# A minibinder on the helical face of VapC45

The starting design is an 88-residue minibinder that lays two helices against its target, the VapC45 PIN like domain-containing protein from Mycobacteriaceae.

Target sequence: MLEVDNVTYVVDENLLRLGAGLVAVPKDTARFGRAPIDDILPLGILDTDWIPIVGRRGWIVITNDRHLRTRPVEAELAIAHKLKVVHLHGKVGGQSAWAQLTRLTARWPAIENQHEKAPEGPWWFSVRSSGTAVMEFAPGTVER

Starting binder: SQQEIEQQSKEVDELLKTIKKVYKGTPRHGRMALKIMLFNHREGEVLSKKTMRRIMKLLNELAKTDAEVREIRKEIRAALKVVDAAQN

In silico complex, binder last:
């Protein structure tokens, strides 16, 4: 059974279907709103509430929300609490779970390397179809 | 529909190629991707019989030298029996 103290990755509630596979196989991945972290990170938790929790716990959040990097309050909180993010870059509504799994599979070694070389945040690790990029949180930047 | 089946086939082909490449460098990550694929199948992503055969071909190749892949293969064979029964 996965214990809270053994969690490394947490999967955003917007990715619950992909996250179901991730928590079933990797021993260190949990999902928002699911055991063992459902009382810490319930479904519907506000970004301003979970960012300090996830950051202080040293967990890496996996998300598809590109605006998290730039929304002023949320990005400032991420910096202050040293949040580490793996961002699945690309249009979520247009990609199948198979395409997302392919991208994650191709880049999982790079994700683990990023964690190993930068165990303390803050960082934003963008996973793209063509590669990866380490980025910084940029509060207030308008992205279109 | 036929278009959805063809699109799924192309996407799974790309996934299997990616898994082979990743497995060659880091077998643990290749095994992880295979298990996630099986779990997502059980959670409602129905795969065609042809697609499952292609997955099994890769598993048989890797299972020759990898006991953990042999265990994954056992789980997938059980899933194939369910798919065969549903398609009869």
């Amino acid at each position: 059974m996965l214990e809270v103290d053994n969690v490394t990755y947490v999967v955003d509630e917007n990715l619950l279907r992909l996250g179901a596979g991730l928590v079933a196989v990797p021993k260190d991945t949990a999902r928002f709103g699911r055991a063992p972290i459902d009382d810490i990170l319930p479904l519907g938790i506000l970004d301003t509430d979970w960012i300090p929790i996830v950051g202080r716990r040293g967990w890496i959040v996996i998300t598809n929300d590109r605006h998290l990097r730039t929304r002023p309050v949320e990005a400032e909180l991420a910096i202050a609490h040293k949040l580490k993010v793996v961002h699945l870059h690309g249009k979520v509504g247009g990609q199948s779970a198979w395409a997302q799994l392919t991208r994650l599979t191709a880049r999982w070694p790079a994700i683990e390397n990023q964690h190993e070389k930068a165990p303390e945040g803050p960082w934003w690790f963008s996973v793209r179809s063509s590669g990866t990029a380490v980025m910084e949180f940029a509060p207030g930047t308008v992205e279109r | 529909s036929q278009q959805e089946i063809e699109q799924q086939s192309k996407e799974v082909d790309e996934l299997l190629k990616t898994i082979k490449k990743v497995y060659k460098g880091t077998p643990r990550h290749g095994r992880m991707a295979l298990k996630i694929m099986l779990f997502n199948h059980r959670e409602g992503e129905v795969l065609s019989k042809k697609t499952m055969r292609r997955i099994m071909k890769l598993l048989n190749e890797l299972a020759k030298t990898d006991a953990e892949v042999r265990e994954i293969r056992k789980e997938i064979r059980a899933a194939l029996k369910v798919v065969d029964a549903a398609q009869n």

All structures and outcomes here are computed rather than measured, so real binding may differ.

On binder helix 1, V12, L15, T18 and V22 follow the target helix running from W98 to A106. On helix 2, M32, K35, I36 and F39 cover the target's A20 to P26 stretch, while R28 and H29 reach its E112. The binder's M37, E45 and L47 join V12 and L15 around target W98.

Each step makes one swap in the baseline, the best binder so far.

## Around target W98 and T105

Problem: Is binding gained or reduced with L15P?

Solution: Reduced, and greatly, the prediction says. L15 on helix 1 nestles against target W98, L101 and T102, whereas the proline variant cannot be placed reliably. Proline lacks a backbone hydrogen-bond donor and probably disrupts the helix. Leucine stays.

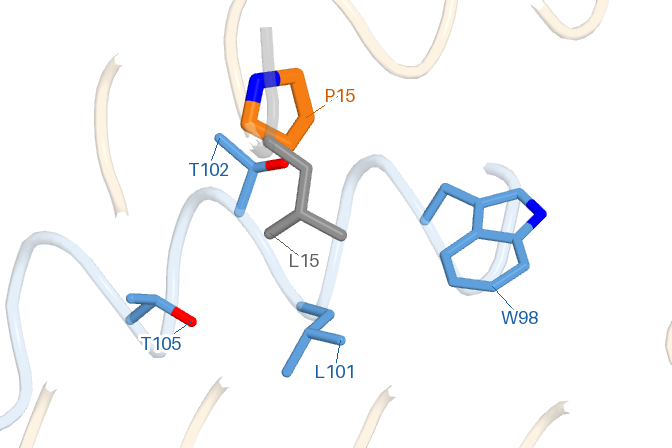
L15P overlaid on the baseline pose, with the old side chain gray, the new one orange, and target W98, L101, T102 and T105 blue. Here and below, any dashes link polar atoms that lie close in one sampled model; the description keeps to bonds found in a majority of the models.

Problem: Suppose someone swaps in M37W. Is that an upgrade for binding?

Solution: No, a predicted downgrade. M37 on helix 2 leans on target W98, and with tryptophan the binder's position becomes uncertain. A rigid ring may fit poorly where flexible methionine can bend, so M37 remains.

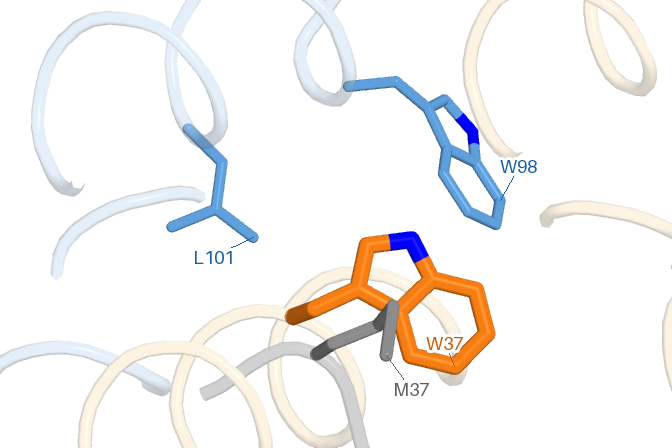
M37W beside target W98 and L101.

Problem: Plainly put, does M37Y help or harm binding?

Solution: It harms predicted binding severely and is dropped. Methionine's contact with target W98 again gives way to an unsettled complex. Tyrosine is smaller than tryptophan yet fares worse, so bulk alone is an unlikely explanation; burying its hydroxyl may add a cost.

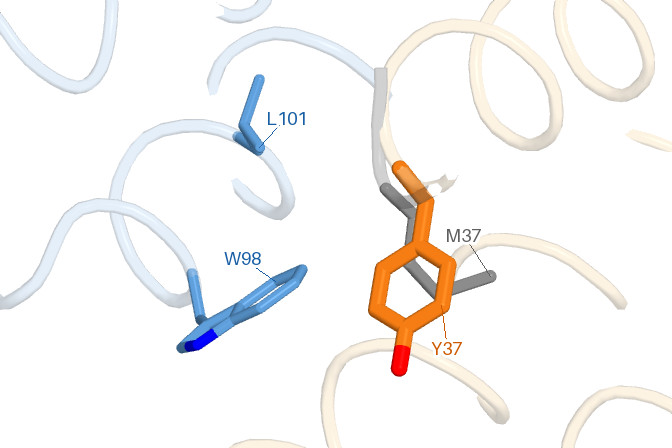
M37Y with target W98 and L101.

Problem: How does L15A rate as a change to binding?

Solution: Harmful, most likely, by the prediction, so the baseline holds. No dependable arrangement emerges. Alanine suits helices, which suggests that the loss comes from removing leucine's reach to target W98, L101 and T102.

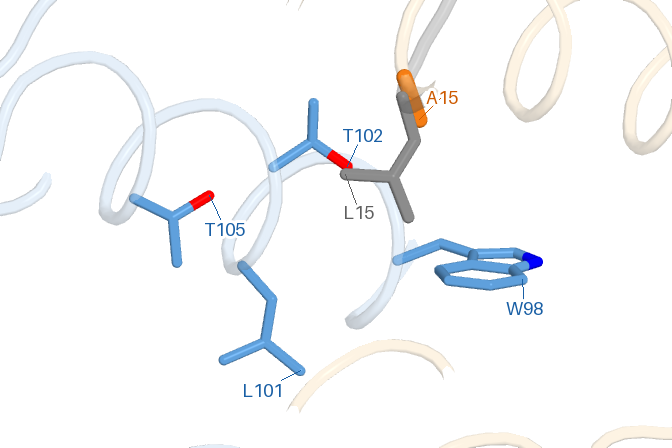
L15A facing target W98, L101, T102 and T105.

Problem: Does the I19L variant outperform the baseline in binding?

Solution: No, it is predicted to underperform and is set aside. I19 on helix 1 only grazes target T105, yet leucine leaves the docking uncertain. That faint contact does not explain the loss; isoleucine's shape may matter within the binder itself.

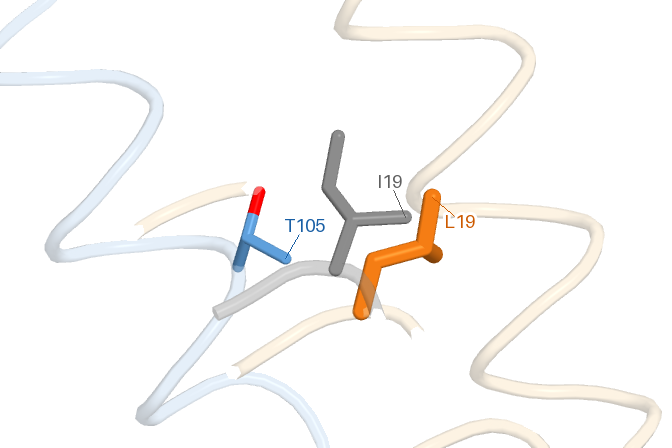
I19L near target T105.

Problem: Is binding impaired by M37E?

Solution: Yes, modelled binding is heavily impaired, with no trustworthy placement. Glutamate brings a charge to where methionine meets target W98, and stripping water from that charge is probably costly. Methionine is kept.

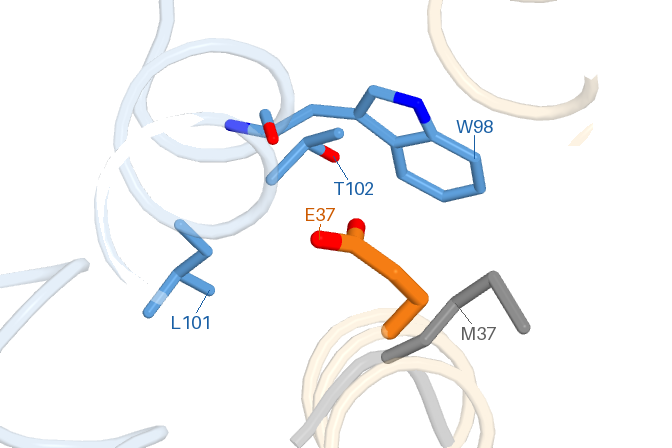
M37E alongside target W98, L101 and T102.

Problem: Is binding gained or reduced with A33V?

Solution: Reduced, as computed, so alanine stays. A33 on helix 2 touches target T105. Valine also reaches L101, and binder F39 picks up target V25. These added contacts do not account for the decline, which may reflect crowding or valine's weaker preference for helices.

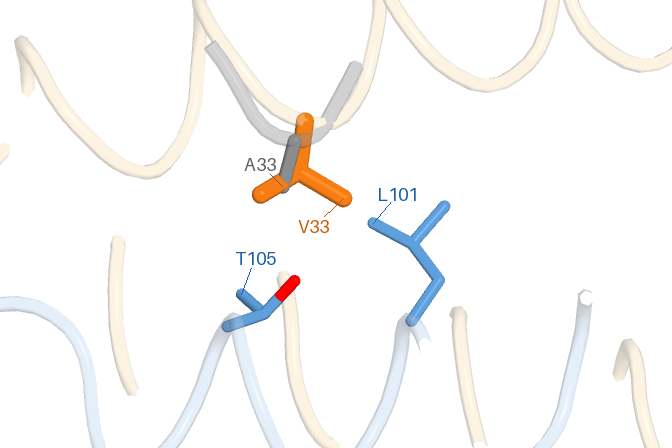
A33V opposite target L101 and T105.

## From target S96 to E112

Problem: Would swapping in H29Y be an upgrade for binding?

Solution: Yes, a predicted upgrade, and it becomes the baseline. H29 on helix 2 lies against target W108, P109 and E112, hydrogen-bonding to E112. Tyrosine keeps those neighbors without the bond, while binder N40 comes to touch target W98. The bond seems dispensable, and the helix may sit more comfortably.

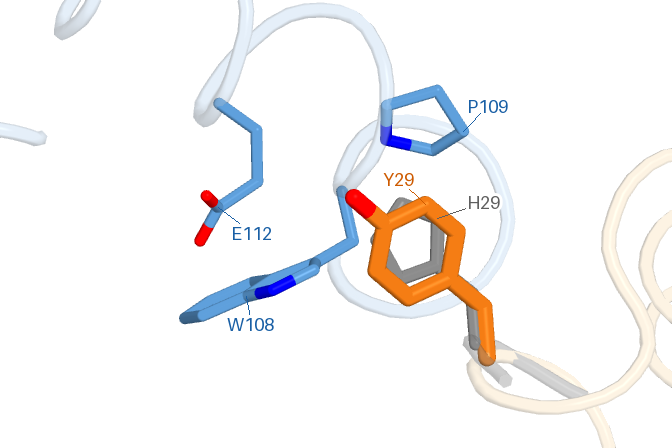
H29Y with target W108, P109 and E112.

Problem: In plain terms, does L15K help or harm binding?

Solution: It is expected to do great harm and is not kept. Leucine's fit against target W98, L101 and T102 is replaced by no convincing arrangement. Lysine has the length, but its charged tip probably cannot tolerate this largely nonpolar patch.

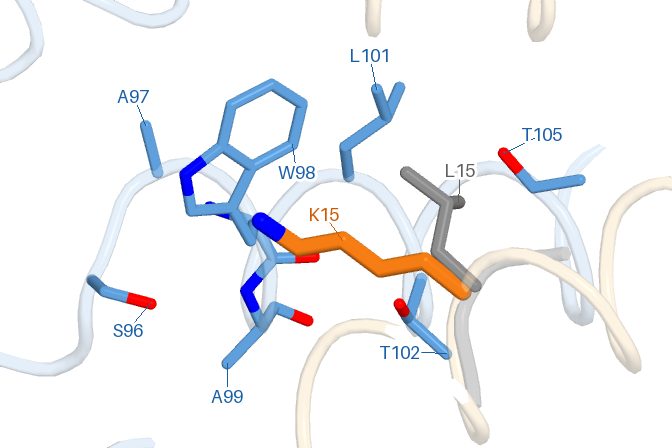
L15K overlaid on the baseline pose, near target W98, L101, T102 and T105.

Problem: How should E11D be rated for binding?

Solution: Most likely harmful, the modelling suggests, so glutamate remains. Both residues hydrogen-bond from helix 1 to target S96, leaving the difference unexplained by contacts. Aspartate is shorter and less at home in a helix, and either could contribute.

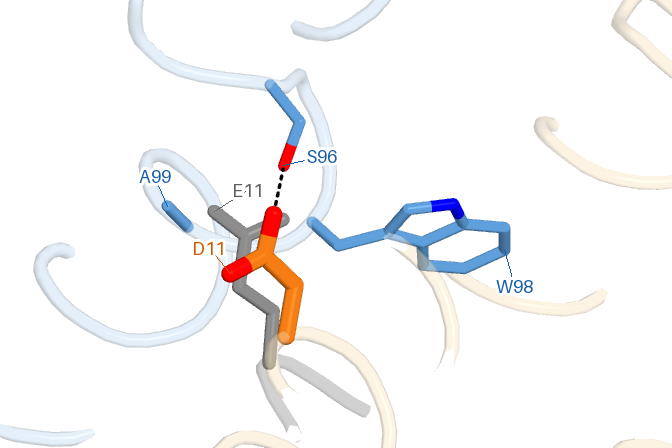
E11D beside target S96, W98 and A99.

Problem: Is it fair to say that M32L outperforms the baseline in binding?

Solution: No, it underperforms in the prediction and is left behind. From helix 2, methionine and leucine both meet target V25, P26 and W108. The contacts give no reason, though an unbranched chain may fit between them more easily.

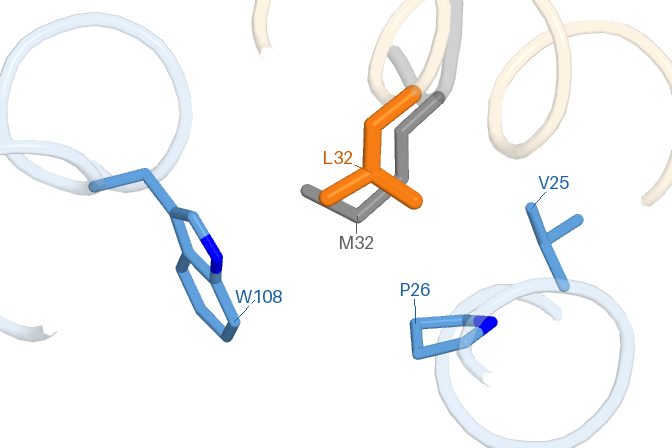
M32L among target V25, P26 and W108.

Problem: Does L15S impair binding?

Solution: Yes, predicted binding falls sharply, and the binder finds no clear seat. Small, polar serine is a poor substitute for leucine against target W98, L101 and T102. It costs more than alanine does, perhaps because polarity and weaker helix formation compound the lost bulk. L15 stays.

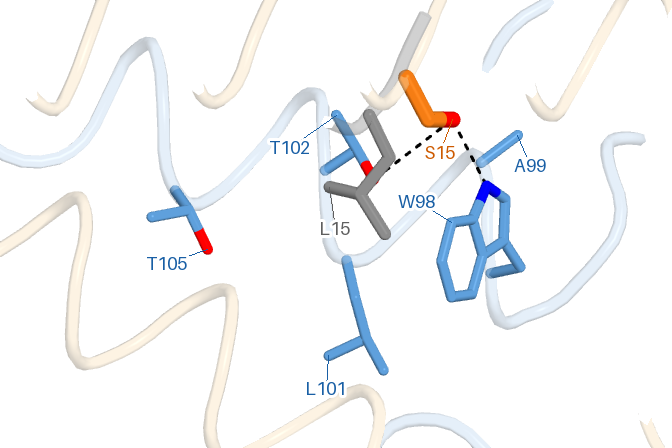
L15S near target W98, L101, T102 and T105.

## Around target R17, W98 and T102

Problem: Is binding gained or reduced with N40F?

Solution: Gained, according to the prediction, and F40 joins Y29 in the baseline. Asparagine on helix 2 touches only target W98, whereas phenylalanine reaches R17, L18, A97, W98 and L101. Its nonpolar ring plausibly fills a hollow between two target helices.

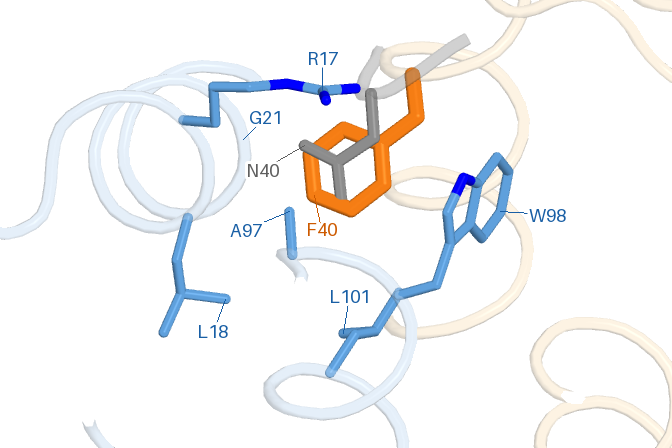
N40F with target R17, L18, G21, A97, W98 and L101.

Problem: Suppose E14K goes in. Is that an upgrade for binding?

Solution: No, the computed result is more of a wash, and E14 is retained. Glutamate on helix 1 just brushes target T102, while lysine rests against it. Reversing the charge seems to matter little here.

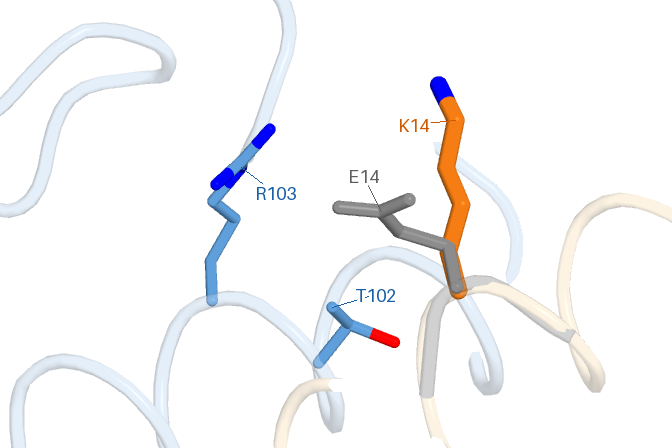
E14K near target T102 and R103.

Problem: Put simply, does E45A help or harm binding?

Solution: Neither, really, as modelled, so the baseline stands. Binder loop residue E45 lies against target R17 and W98, forming a salt bridge to the former and a hydrogen bond to the latter. Alanine merely skims W98, but binder Q8 gains a hydrogen bond to that tryptophan and binder E11 settles against it. These contacts may offset the loss.

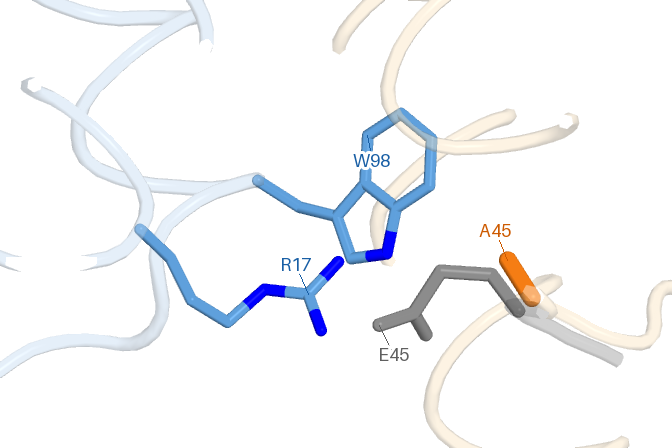
E45A beside target R17 and W98.

Problem: How does L15K rate for binding with F40 in place?

Solution: Very harmful, on the prediction, and it is discarded again. Leucine still meets target W98, L101 and T102, while the lysine variant lacks a reliable placement. The extra packing from binder F40 apparently cannot make up for a charge here.

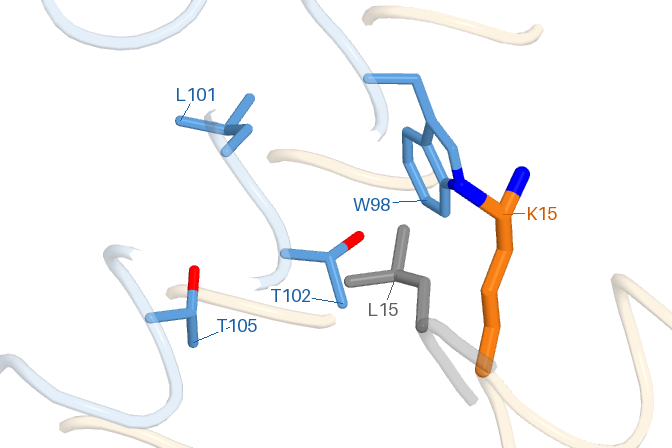
L15K with target W98, L101, T102 and T105.

## Around target W108 and P109

Problem: Does the Y29T variant outperform the baseline in binding?

Solution: Yes, it is predicted to, and it is carried forward. Threonine keeps tyrosine's contacts with target W108 and P109 but gives up E112. Binder T26 now touches P109, and binder R28 regains the salt bridge to E112 seen in the starting design. A smaller residue may let these neighbors approach, though size cannot be the whole story, since tyrosine beats the smaller histidine.

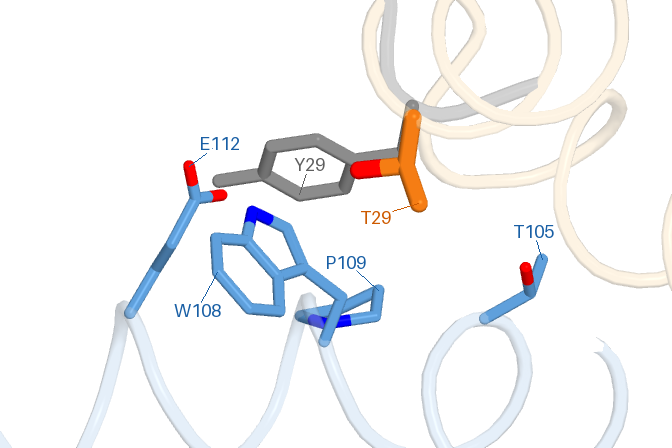
Y29T near target T105, W108, P109 and E112.

## The whole interface

The best design combines H29T, reached by way of tyrosine, with N40F. It is predicted to bind far better than the start, and its interface is modelled with confidence.

Final binder: SQQEIEQQSKEVDELLKTIKKVYKGTPRTGRMALKIMLFFHREGEVLSKKTMRRIMKLLNELAKTDAEVREIRKEIRAALKVVDAAQN

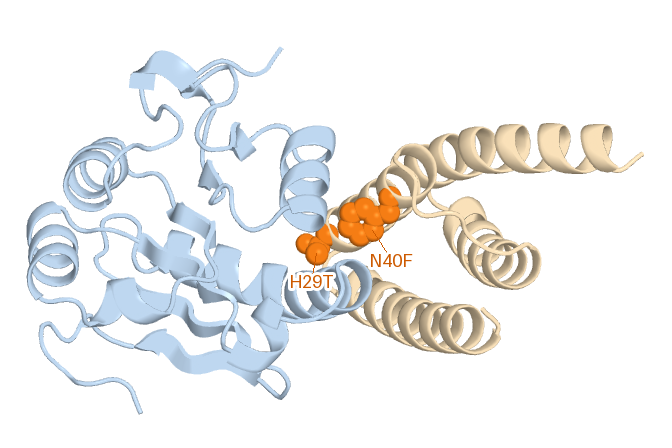
The final complex, with the target pale blue, the binder pale orange, and the changed side chains T29 and F40 as orange spheres.

The predictions favor a nonpolar core around target W98 and L101, built from leucine at binder position 15, flexible methionine at 37 and phenylalanine at 40. Near target W108 and P109, they prefer threonine at 29, with binder R28 pairing with target E112. They also favor keeping the binder's E11, I19, M32 and A33, where even conservative swaps lose ground, while positions 14 and 45 tolerate the swaps tried.

The changes to avoid, by these predictions, are proline, lysine or small residues at 15, and aromatic rings or a negative charge at 37. This target appears to reward side chains that fit closely more than it rewards extra contacts alone.